# Nanobody substitutions against GlpE

A tyrosine on a helix marks this site on the target, the thiosulfate sulfurtransferase GlpE, with aspartates and aliphatic side chains around it. Every structure and every effect on binding described here is computed, not measured.

Target sequence: MSSYKQISVEETKEMISSDIYLLDIRDKSSYSSSHISGAIHVSNESIDEFVANADKDKKTIIYCYKGISSRDAAQYFFDIGFKDVFSMQGGYEMWVDSDV

Starting nanobody: EVQLLESGGGEVQPGGSLRLSCAASGFTISNDPLSWYRQAPGKQREWVSVILPGNATNYAESVKGRFTISRDNAKNTLYLQMSSLRAEDTAVYYCAKYVRTEVLITALYWGQGTLVTVKP

The two are predicted to dock like this:
Amino acid sequence: MSSYKQISVEETKEMISSDIYLLDIRDKSSYSSSHISGAIHVSNESIDEFVANADKDKKTIIYCYKGISSRDAAQYFFDIGFKDVFSMQGGYEMWVDSDV
Amino acid sequence: EVQLLESGGGEVQPGGSLRLSCAASGFTISNDPLSWYRQAPGKQREWVSVILPGNATNYAESVKGRFTISRDNAKNTLYLQMSSLRAEDTAVYYCAKYVRTEVLITALYWGQGTLVTVKP
């Protein structure tokens, strides 16, 4: 594959107990208010440090609010060498809606 | 103002080589990740290669071993050395600079492109 992949909320739930990166790229106040358990907040201020120290072979799932802007972020992570990158469809909004 | 200007495209026979250049202005190329993309007629634009500030590089599988990305910090210029060219490499090649937005990061600044044609 020469690009990032899309992943569903259900598939993400199956993976979050594994050794993965789960990245929340929403604004800091949204992250602080609530986020997916185990998610790391990544912002413009923190992204270079995160990338410099990251294991790029590790599966990486990126989510935003609605699953749109995380596509651009996923493409960037793939472009800079992350081997297995996913954008979560529907974002945090769909994650919350799926919680029963 | 950020500007990117590609050059070095042209016609080449299969198996041939070309070196593309991307002259950058308005930023220092050593400080940002930079990529080459290409767009073949009737196709979506596809990523080709990236170089990071620390000189780490990565390539699309279709070009690994044939293309080499590099930069000359003194000339503020990005290069793509292409060898063993094939017909499927025919495309307009673009260099791109990633931009940090409130959302995070996107590739936003593009050059005008330079055409590479590999004759059958």
């Amino acid at each position: 594959m020469s690009s990032y992949k899309q992943i569903s909320v259900e598939e993400t739930k199956e993976m979050i107990s594994s050794d993965i990166y789960l990245l929340d790229i929403r604004d800091k106040s949204s992250y602080s208010s609530s986020h997916i358990s185990g998610a790391i907040h990544v912002s413009n201020e923190s992204i270079d440090e995160f990338v410099a120290n990251a294991d790029k072979d590790k599966k990486t799932i990126i989510y935003c609010y609605k699953g749109i802007s995380s596509r651009d972020a996923a493409q960037y992570f793939f472009d800079i060498g992350f081997k297995d990158v996913f954008s979560m469809q529907g974002g945090y909004e769909m994650w919350v809606d799926s919680d029963v | 103002e950020v500007q990117l200007l590609e050059s070095g495209g042209g016609e080449v026979q299969p198996g041939g080589s070309l070196r593309l250049s991307c002259a950058a202005s308005g930023f220092t190329i050593s400080n940002d990740p930079l990529s080459w993309y290409r767009q073949a007629p009737g196709k979506q634009r596809e990523w080709v290669s990236v170089i990071l500030p620390g000189n780490a590089t990565n390539y699309a599988e279709s070009v690994k071993g044939r293309f080499t990305i590099s930069r000359d910090n003194a000339k503020n210029t990005l290069y793509l050395q292409m060898s063993s060219l094939r017909a499927e490499d025919t495309a307009v090649y673009y260099c791109a600079k990633y931009v940090r937005t409130e959302v995070l990061i996107t590739a936003l600044y593009w050059g005008q492109g330079t055409l590479v044609t590999v004759k059958p």

Numbering is sequential along each chain and follows no antibody scheme. At the start, binder Pro33, Tyr98 and Ile105 surround that tyrosine, target Tyr76. Binder Tyr37 and Tyr98 hydrogen-bond to target Asp79, while binder Leu104 lies against target Ile25, Val42, Ser43, Asn44 and Ile47. All substitutions are in the binder.

Trial 1. If Leu52 to Ile, Asn58 to Pro and Glu102 to Leu go ahead, the starting design is predicted to remain the better binder. In CDR2, Leu52 rests on target Ile80, while the other two positions only graze GlpE. The variant has no reliable pose, perhaps because proline strains the backbone.

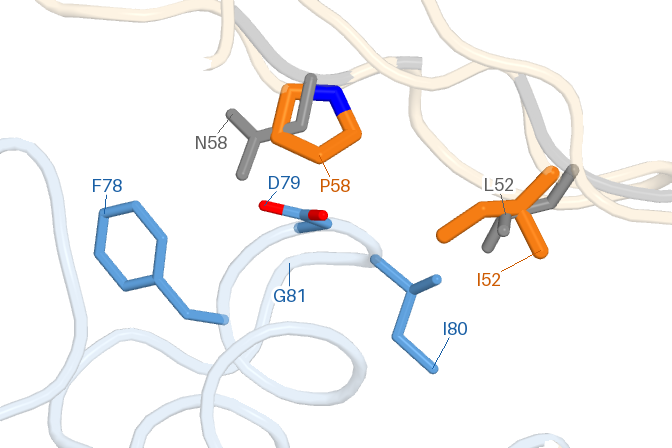
Asn58 to Pro and Leu52 to Ile, overlaid on the earlier pose near target Asp79 and Ile80, with old side chains gray, new ones orange and target residues blue. Here and below, any dashes link polar atoms that lie close in one sampled model; the description keeps to bonds found in a majority of the models.

Trial 2. With Val50 to Met, Val103 to Ser and Ile105 to Phe, the predicted grip is looser than before. Val50 in CDR2 meets target Ile80, Ile105 in CDR3 meets target Tyr76, and Val103 is peripheral. The larger replacements may crowd the helix, but the variant cannot be placed with confidence.

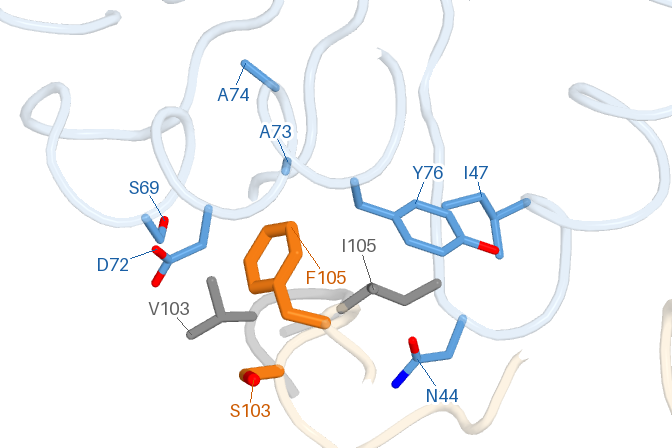
Ile105 to Phe and Val103 to Ser near target Ser69, Ala73 and Tyr76.

Trial 3. In the variant with Pro33 to Asn, Tyr98 to Asn and Thr101 to Ala, modelled binding is weaker than at the start. Two rings that lie against target Tyr76 give way to small amides, which plausibly cover it poorly. Thr101 originally bonds to target Asn44 through its backbone; the new contacts are uncertain.

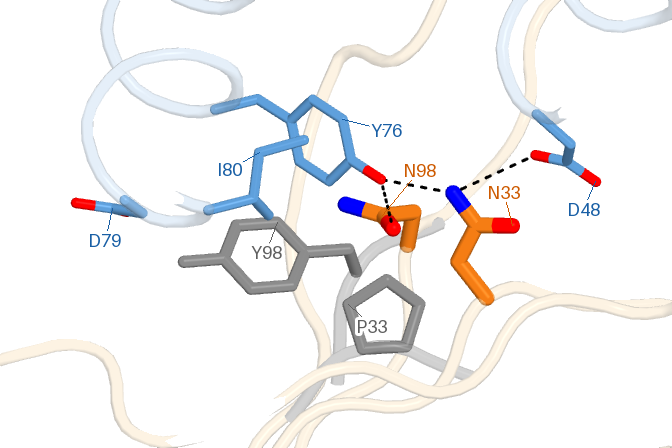
Tyr98 to Asn and Pro33 to Asn near target Tyr76 and Asp79.

Trial 4. With Ser35 to Arg, Arg100 to Gly and Thr101 to Ile in place, GlpE is predicted to be engaged worse than by the starting design. Glycine cannot keep Arg100's salt bridge to target Asp48, and arginine may be too long where Ser35 skims target Asp79. No dependable pose is available to check either idea.

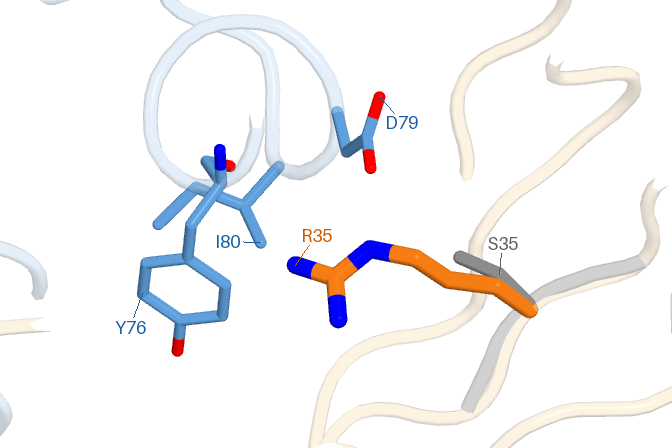
Ser35 to Arg, overlaid on the earlier pose near target Tyr76, Asp79 and Ile80.

Trial 5. If Pro33 to Thr, Tyr98 to Trp and Val103 to Ala go ahead, the starting design is expected to be outperformed. Thr33 in CDR1 adds a hydrogen bond to target Tyr76. Trp98 gives up the hydrogen bond to target Asp79 but spreads across target Gln75, Tyr76 and Asp79, so its broader ring may repay the loss. Ala103 makes no lasting contact, and framework Trp47 gains a bond to the backbone of target Asp79. All three substitutions carry forward.

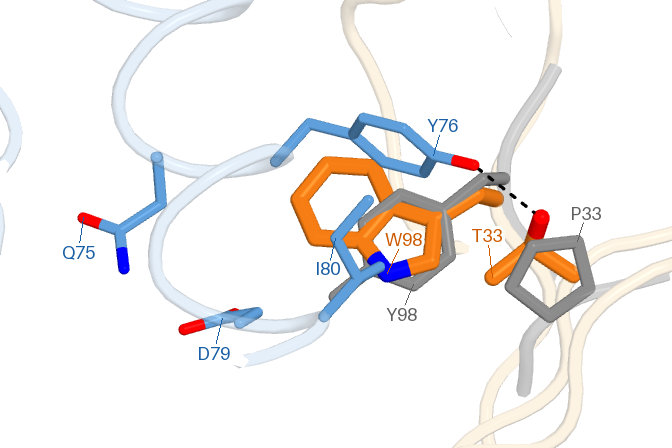
Tyr98 to Trp and Pro33 to Thr near target Gln75, Tyr76 and Asp79.

Trial 6. With Pro53 to Arg, Asn58 to Phe and Arg100 to Phe, the computed grip is far tighter than before. Arg53 in CDR2 takes over the salt bridge to target Asp48 and hydrogen-bonds to target Asn44. Phe100 settles against target Asn44, Ile47 and Tyr76, and Phe58 turns a glancing contact into packing on target Val51 and Lys56. The likely benefit is more buried nonpolar surface with the charge pair preserved. All three are kept.

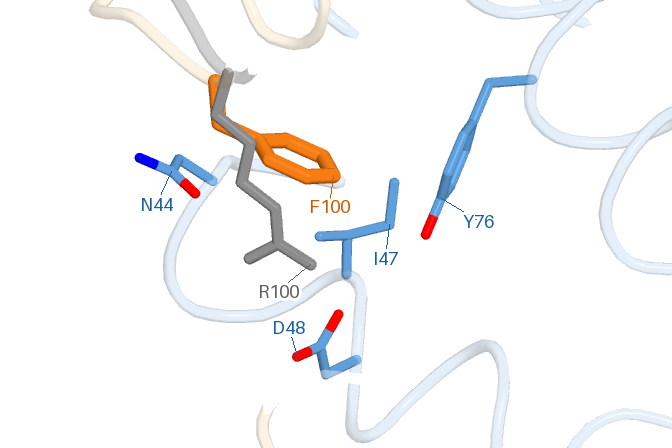
Arg100 to Phe among target Asn44, Ile47, Asp48 and Tyr76.

Trial 7. In the variant with Phe58 to Asn, Phe100 to Arg and Ile105 to Glu, predicted binding is far weaker than in the best design so far. Both new rings are gone, and a carboxylate replaces a side chain close to target Asp72. Lost packing and charge repulsion are plausible causes, though the pose is unresolved.

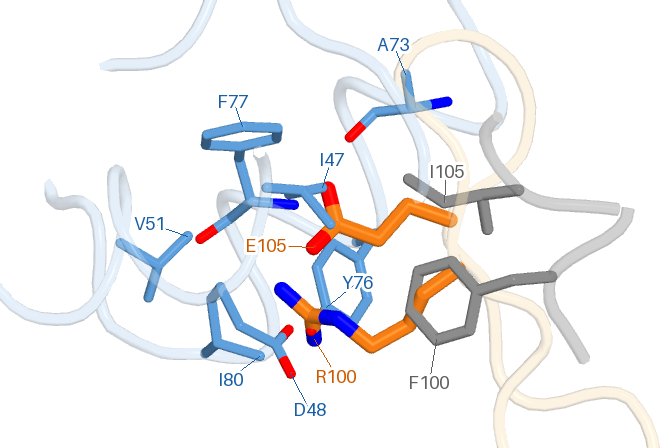
Phe100 to Arg and Ile105 to Glu, overlaid on the earlier pose near target Ile47, Asp48 and Tyr76.

Trial 8. With Ala56 to Val, Phe58 to Leu and Trp98 to Phe in place, modelled engagement is worse than with the best design so far. Leu58 only brushes target Val51 and Lys56, and Phe98 keeps target Tyr76 but loses Asp79. Val56 just reaches target Ala52. The smaller side chains at 58 and 98 seem to cover too little.

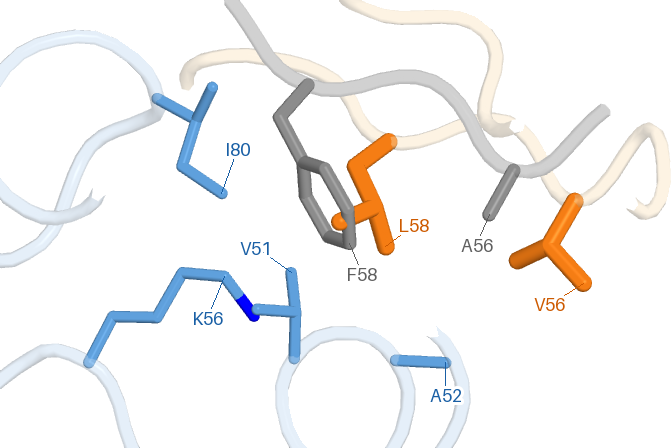
Phe58 to Leu and Ala56 to Val near target Val51, Ala52 and Lys56.

Trial 9. If Thr101 to Gly goes ahead, the best design so far is predicted to be outperformed. Either residue merely grazes target Asn44, so direct contact does not explain the gain. Glycine may let CDR3 relax: Ile105 gains packing on target Asp72, although Arg53's backbone bond to target Asp48 lapses. Gly101 is kept.

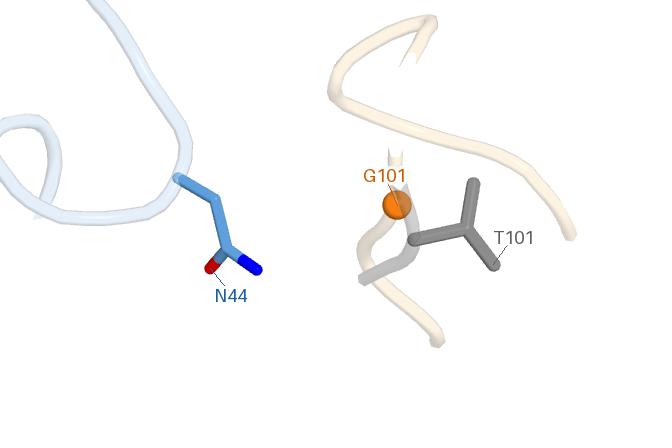
Thr101 to Gly beside target Asn44.

Trial 10. With Arg53 to Ser, Phe100 to Leu and Leu104 to Gly, the expected grip is far looser than before. Serine cannot form the salt bridge to target Asp48, leucine offers target Tyr76 no ring, and glycine has no side chain for target Ile25, Ser43 and Ile47. Any of these could matter, and no trustworthy pose emerges.

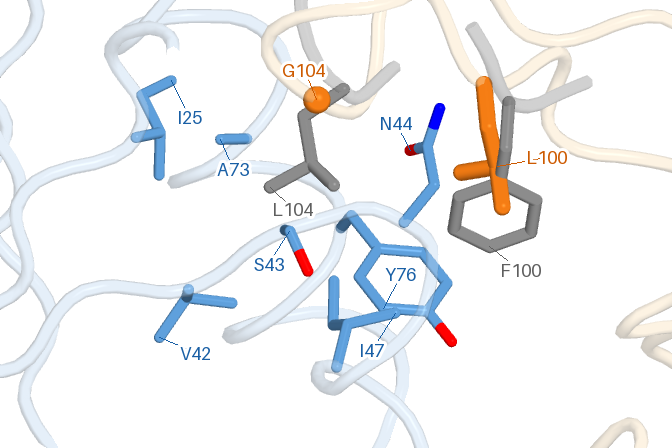
Leu104 to Gly and Phe100 to Leu near target Ile25, Ile47 and Tyr76.

Trial 11. In the variant with Thr33 to Leu, Ala103 to Thr and Leu104 to Ser, computed binding is far weaker than in the best design so far. Leu33 still meets target Tyr76, and Thr103 picks up target Asp27. Ser104, however, loses leucine's packing against target Ile25, Ser43 and Ile47, and uncovering this largely hydrophobic patch is the likeliest cost.

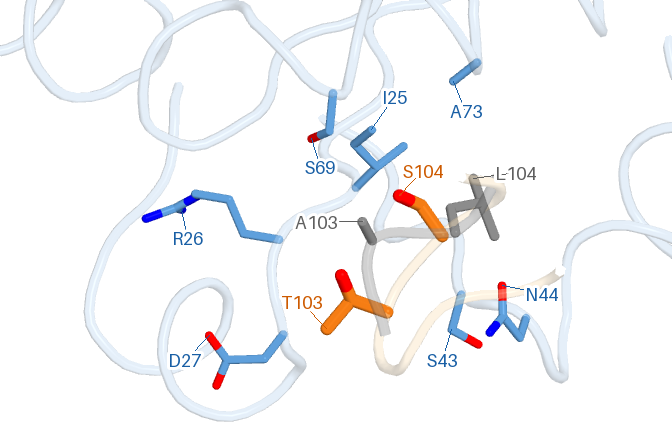
Leu104 to Ser and Ala103 to Thr near target Ile25, Asp27 and Ser43.

Trial 12. With Ile105 to Phe in place, GlpE is predicted to be engaged far worse than by the best design so far. Isoleucine lies on target Asp72, Ala73 and Tyr76. Phenylalanine keeps the first two but trades Tyr76 for target Ile25 and Ile47, and binder Phe100 loses its own contact with Ile47. The added ring apparently competes with its neighbours for space.

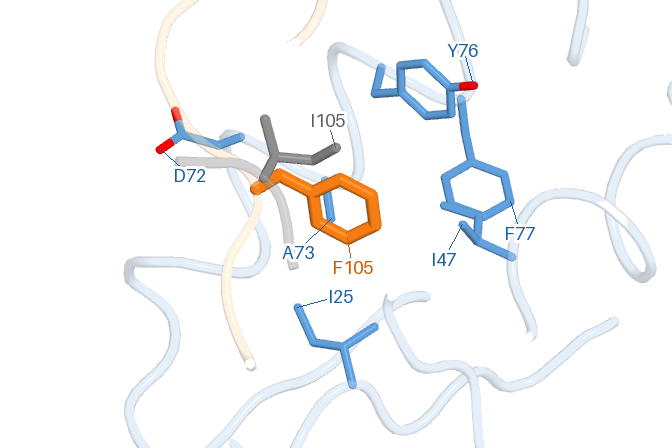
Ile105 to Phe among target Ile25, Ile47, Ala73 and Tyr76.

Trial 13. If Trp98 to Leu, Leu104 to Tyr and Ile105 to Lys go ahead, the best design so far is expected to remain much the better binder. They shrink the side chain on target Tyr76, enlarge the one on target Ile25 and Ile47, and put a charge by target Ala73. With no reliable pose, their effects cannot be traced.

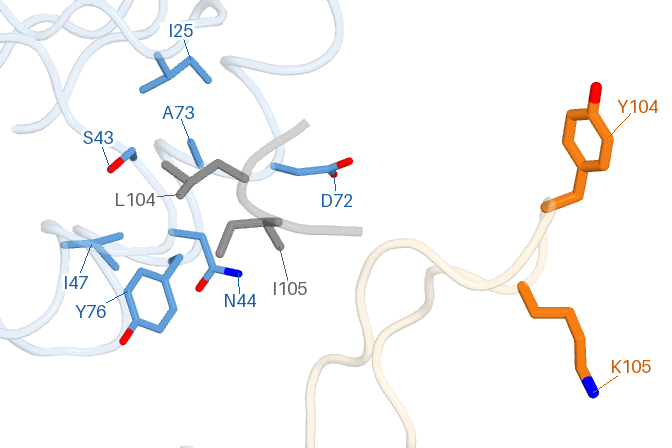
Leu104 to Tyr and Ile105 to Lys, overlaid on the earlier pose near target Ile25, Ile47 and Ala73.

Trial 14. With Val50 to Ile, Phe58 to Tyr and Ala103 to Asp, the modelled grip is far looser than before. Ile50 adds contact with target Tyr76 and Asp103 with target Tyr65, but Tyr58 leaves target Val51 and Lys56 for Ile80. Binder Trp47 loses target Gly81 and its hydrogen bond to Asp79, and binder Leu52 loses target Val51. Extra bulk in CDR2 may unsettle this edge.

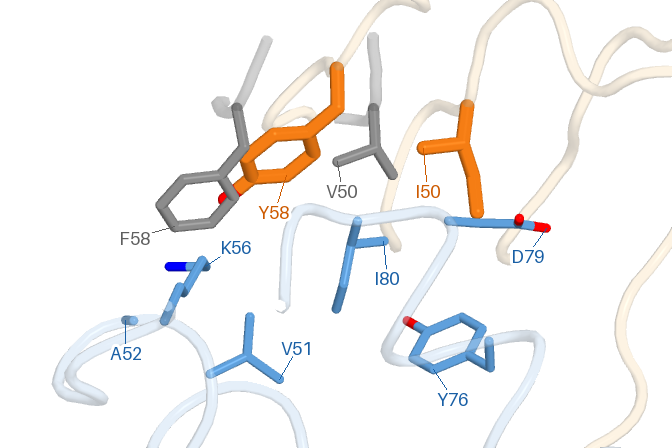
Phe58 to Tyr and Val50 to Ile near target Val51, Lys56 and Ile80.

Trial 15. In the variant with Trp98 to Tyr, Phe100 to Tyr and Ile105 to Lys, predicted binding is far weaker than in the best design so far. Both tyrosines stay on target Tyr76, and Tyr100 adds a hydrogen bond to it. Lys105 exchanges target Asp72, Ala73 and Tyr76 for Ser69, suggesting that a charged chain replaces isoleucine's packing poorly.

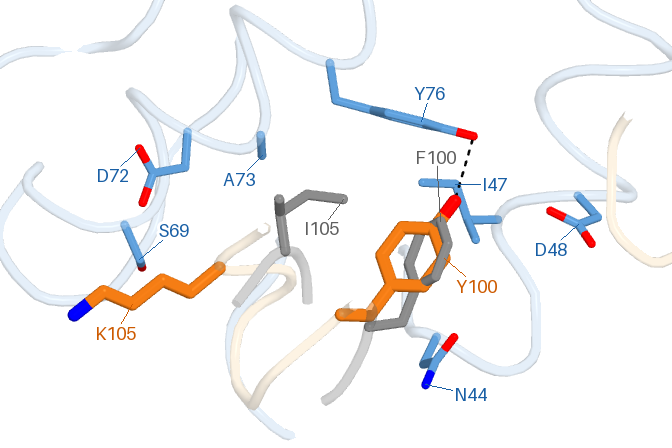
Phe100 to Tyr and Ile105 to Lys near target Ser69, Asp72 and Tyr76.

Trial 16. With Asp32 to Tyr, Asn55 to Gly and Ala56 to Val in place, computed engagement is better than with the best design so far. Only Val56 reaches GlpE, faintly at target Ala52, so the effect is probably indirect. Phe100 gains packing and a backbone hydrogen bond with target Asn44, and Ala103 meets target Arg26. Meanwhile Arg53 loses packing on target Asp48, as does Ile105 on target Asp72 and Ala73. All three substitutions are kept.

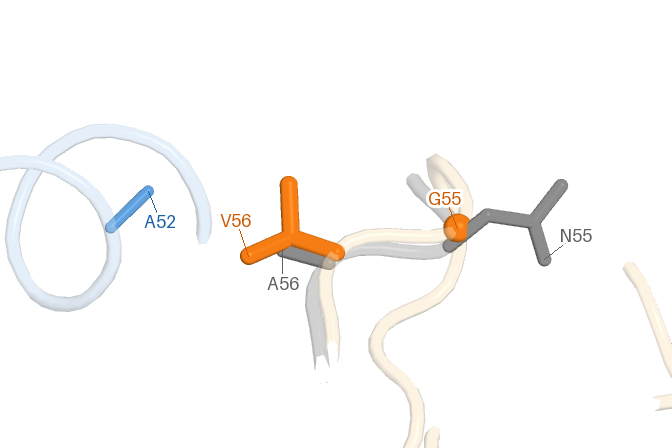
Ala56 to Val and Asn55 to Gly near target Ala52.

Trial 17. If Trp98 to Leu, Gly101 to Phe and Leu104 to Val go ahead, the best design so far is predicted to stay far ahead. Leu98 holds target Tyr76, but Val104 withdraws from target Ile25, Ser43 and Ile47, while Phe101 lands on target Ile25 and Val42. The pose shifts, separating Thr33 from target Tyr76 and breaking hydrogen bonds to target Asp79 and Asn44. The rearranged CDR3 probably fits less well.

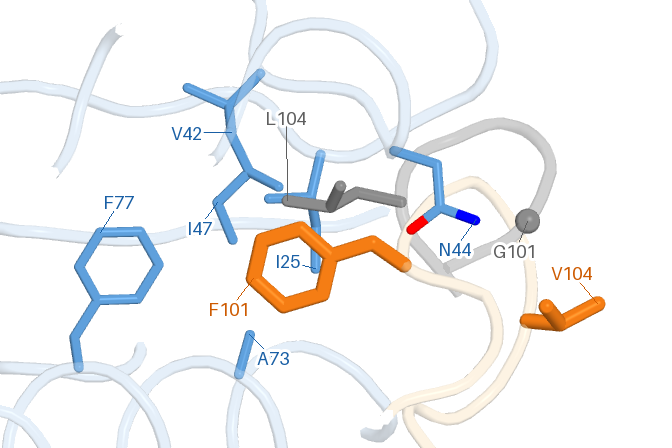
Leu104 to Val and Gly101 to Phe near target Ile25, Val42 and Ile47, with the old binder overlaid on the new pose.

The overall best design comes from trial 16 and also carries the substitutions of trials 5, 6 and 9. It has a confidently modelled interface and is predicted to bind far better than the start.

Final nanobody: EVQLLESGGGEVQPGGSLRLSCAASGFTISNYTLSWYRQAPGKQREWVSVILRGGVTFYAESVKGRFTISRDNAKNTLYLQMSSLRAEDTAVYYCAKWVFGEALITALYWGQGTLVTVKP

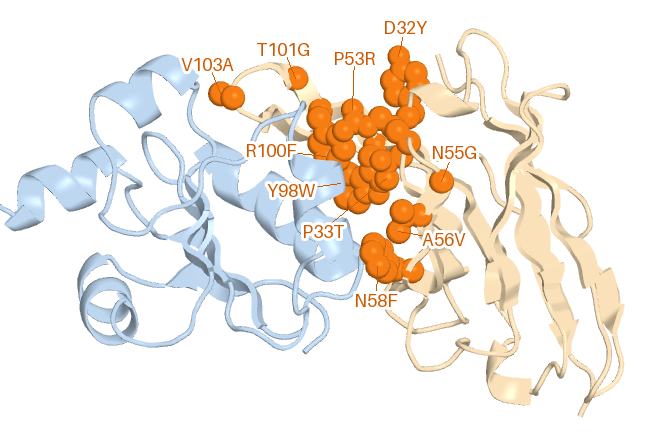
The final complex, with the target pale blue, the binder pale orange and side chains that differ from the start as orange spheres.

The predictions favor aromatic cover for target Tyr76 from binder Trp98 and Phe100, with Thr33 alongside, and leucine at binder position 104 against target Ile25 and Ile47. In CDR2 they favor Arg53 to pair with target Asp48 and Asn44, Phe58 against target Lys56, and a compact Val50 on target Ile80. Framework Tyr37 and Trp47, never varied, hold target Asp79.

Only two preferences rest on single substitutions: glycine over threonine at binder position 101, and isoleucine over phenylalanine at 105, although Ile105 is not a main contact in the final pose. The rest are inferred from grouped changes. On that evidence, the predictions favor avoiding charge at 105, smaller or aromatic residues at 104, smaller side chains at 58, 98 and 100, and any added bulk that displaces a neighbour's contacts.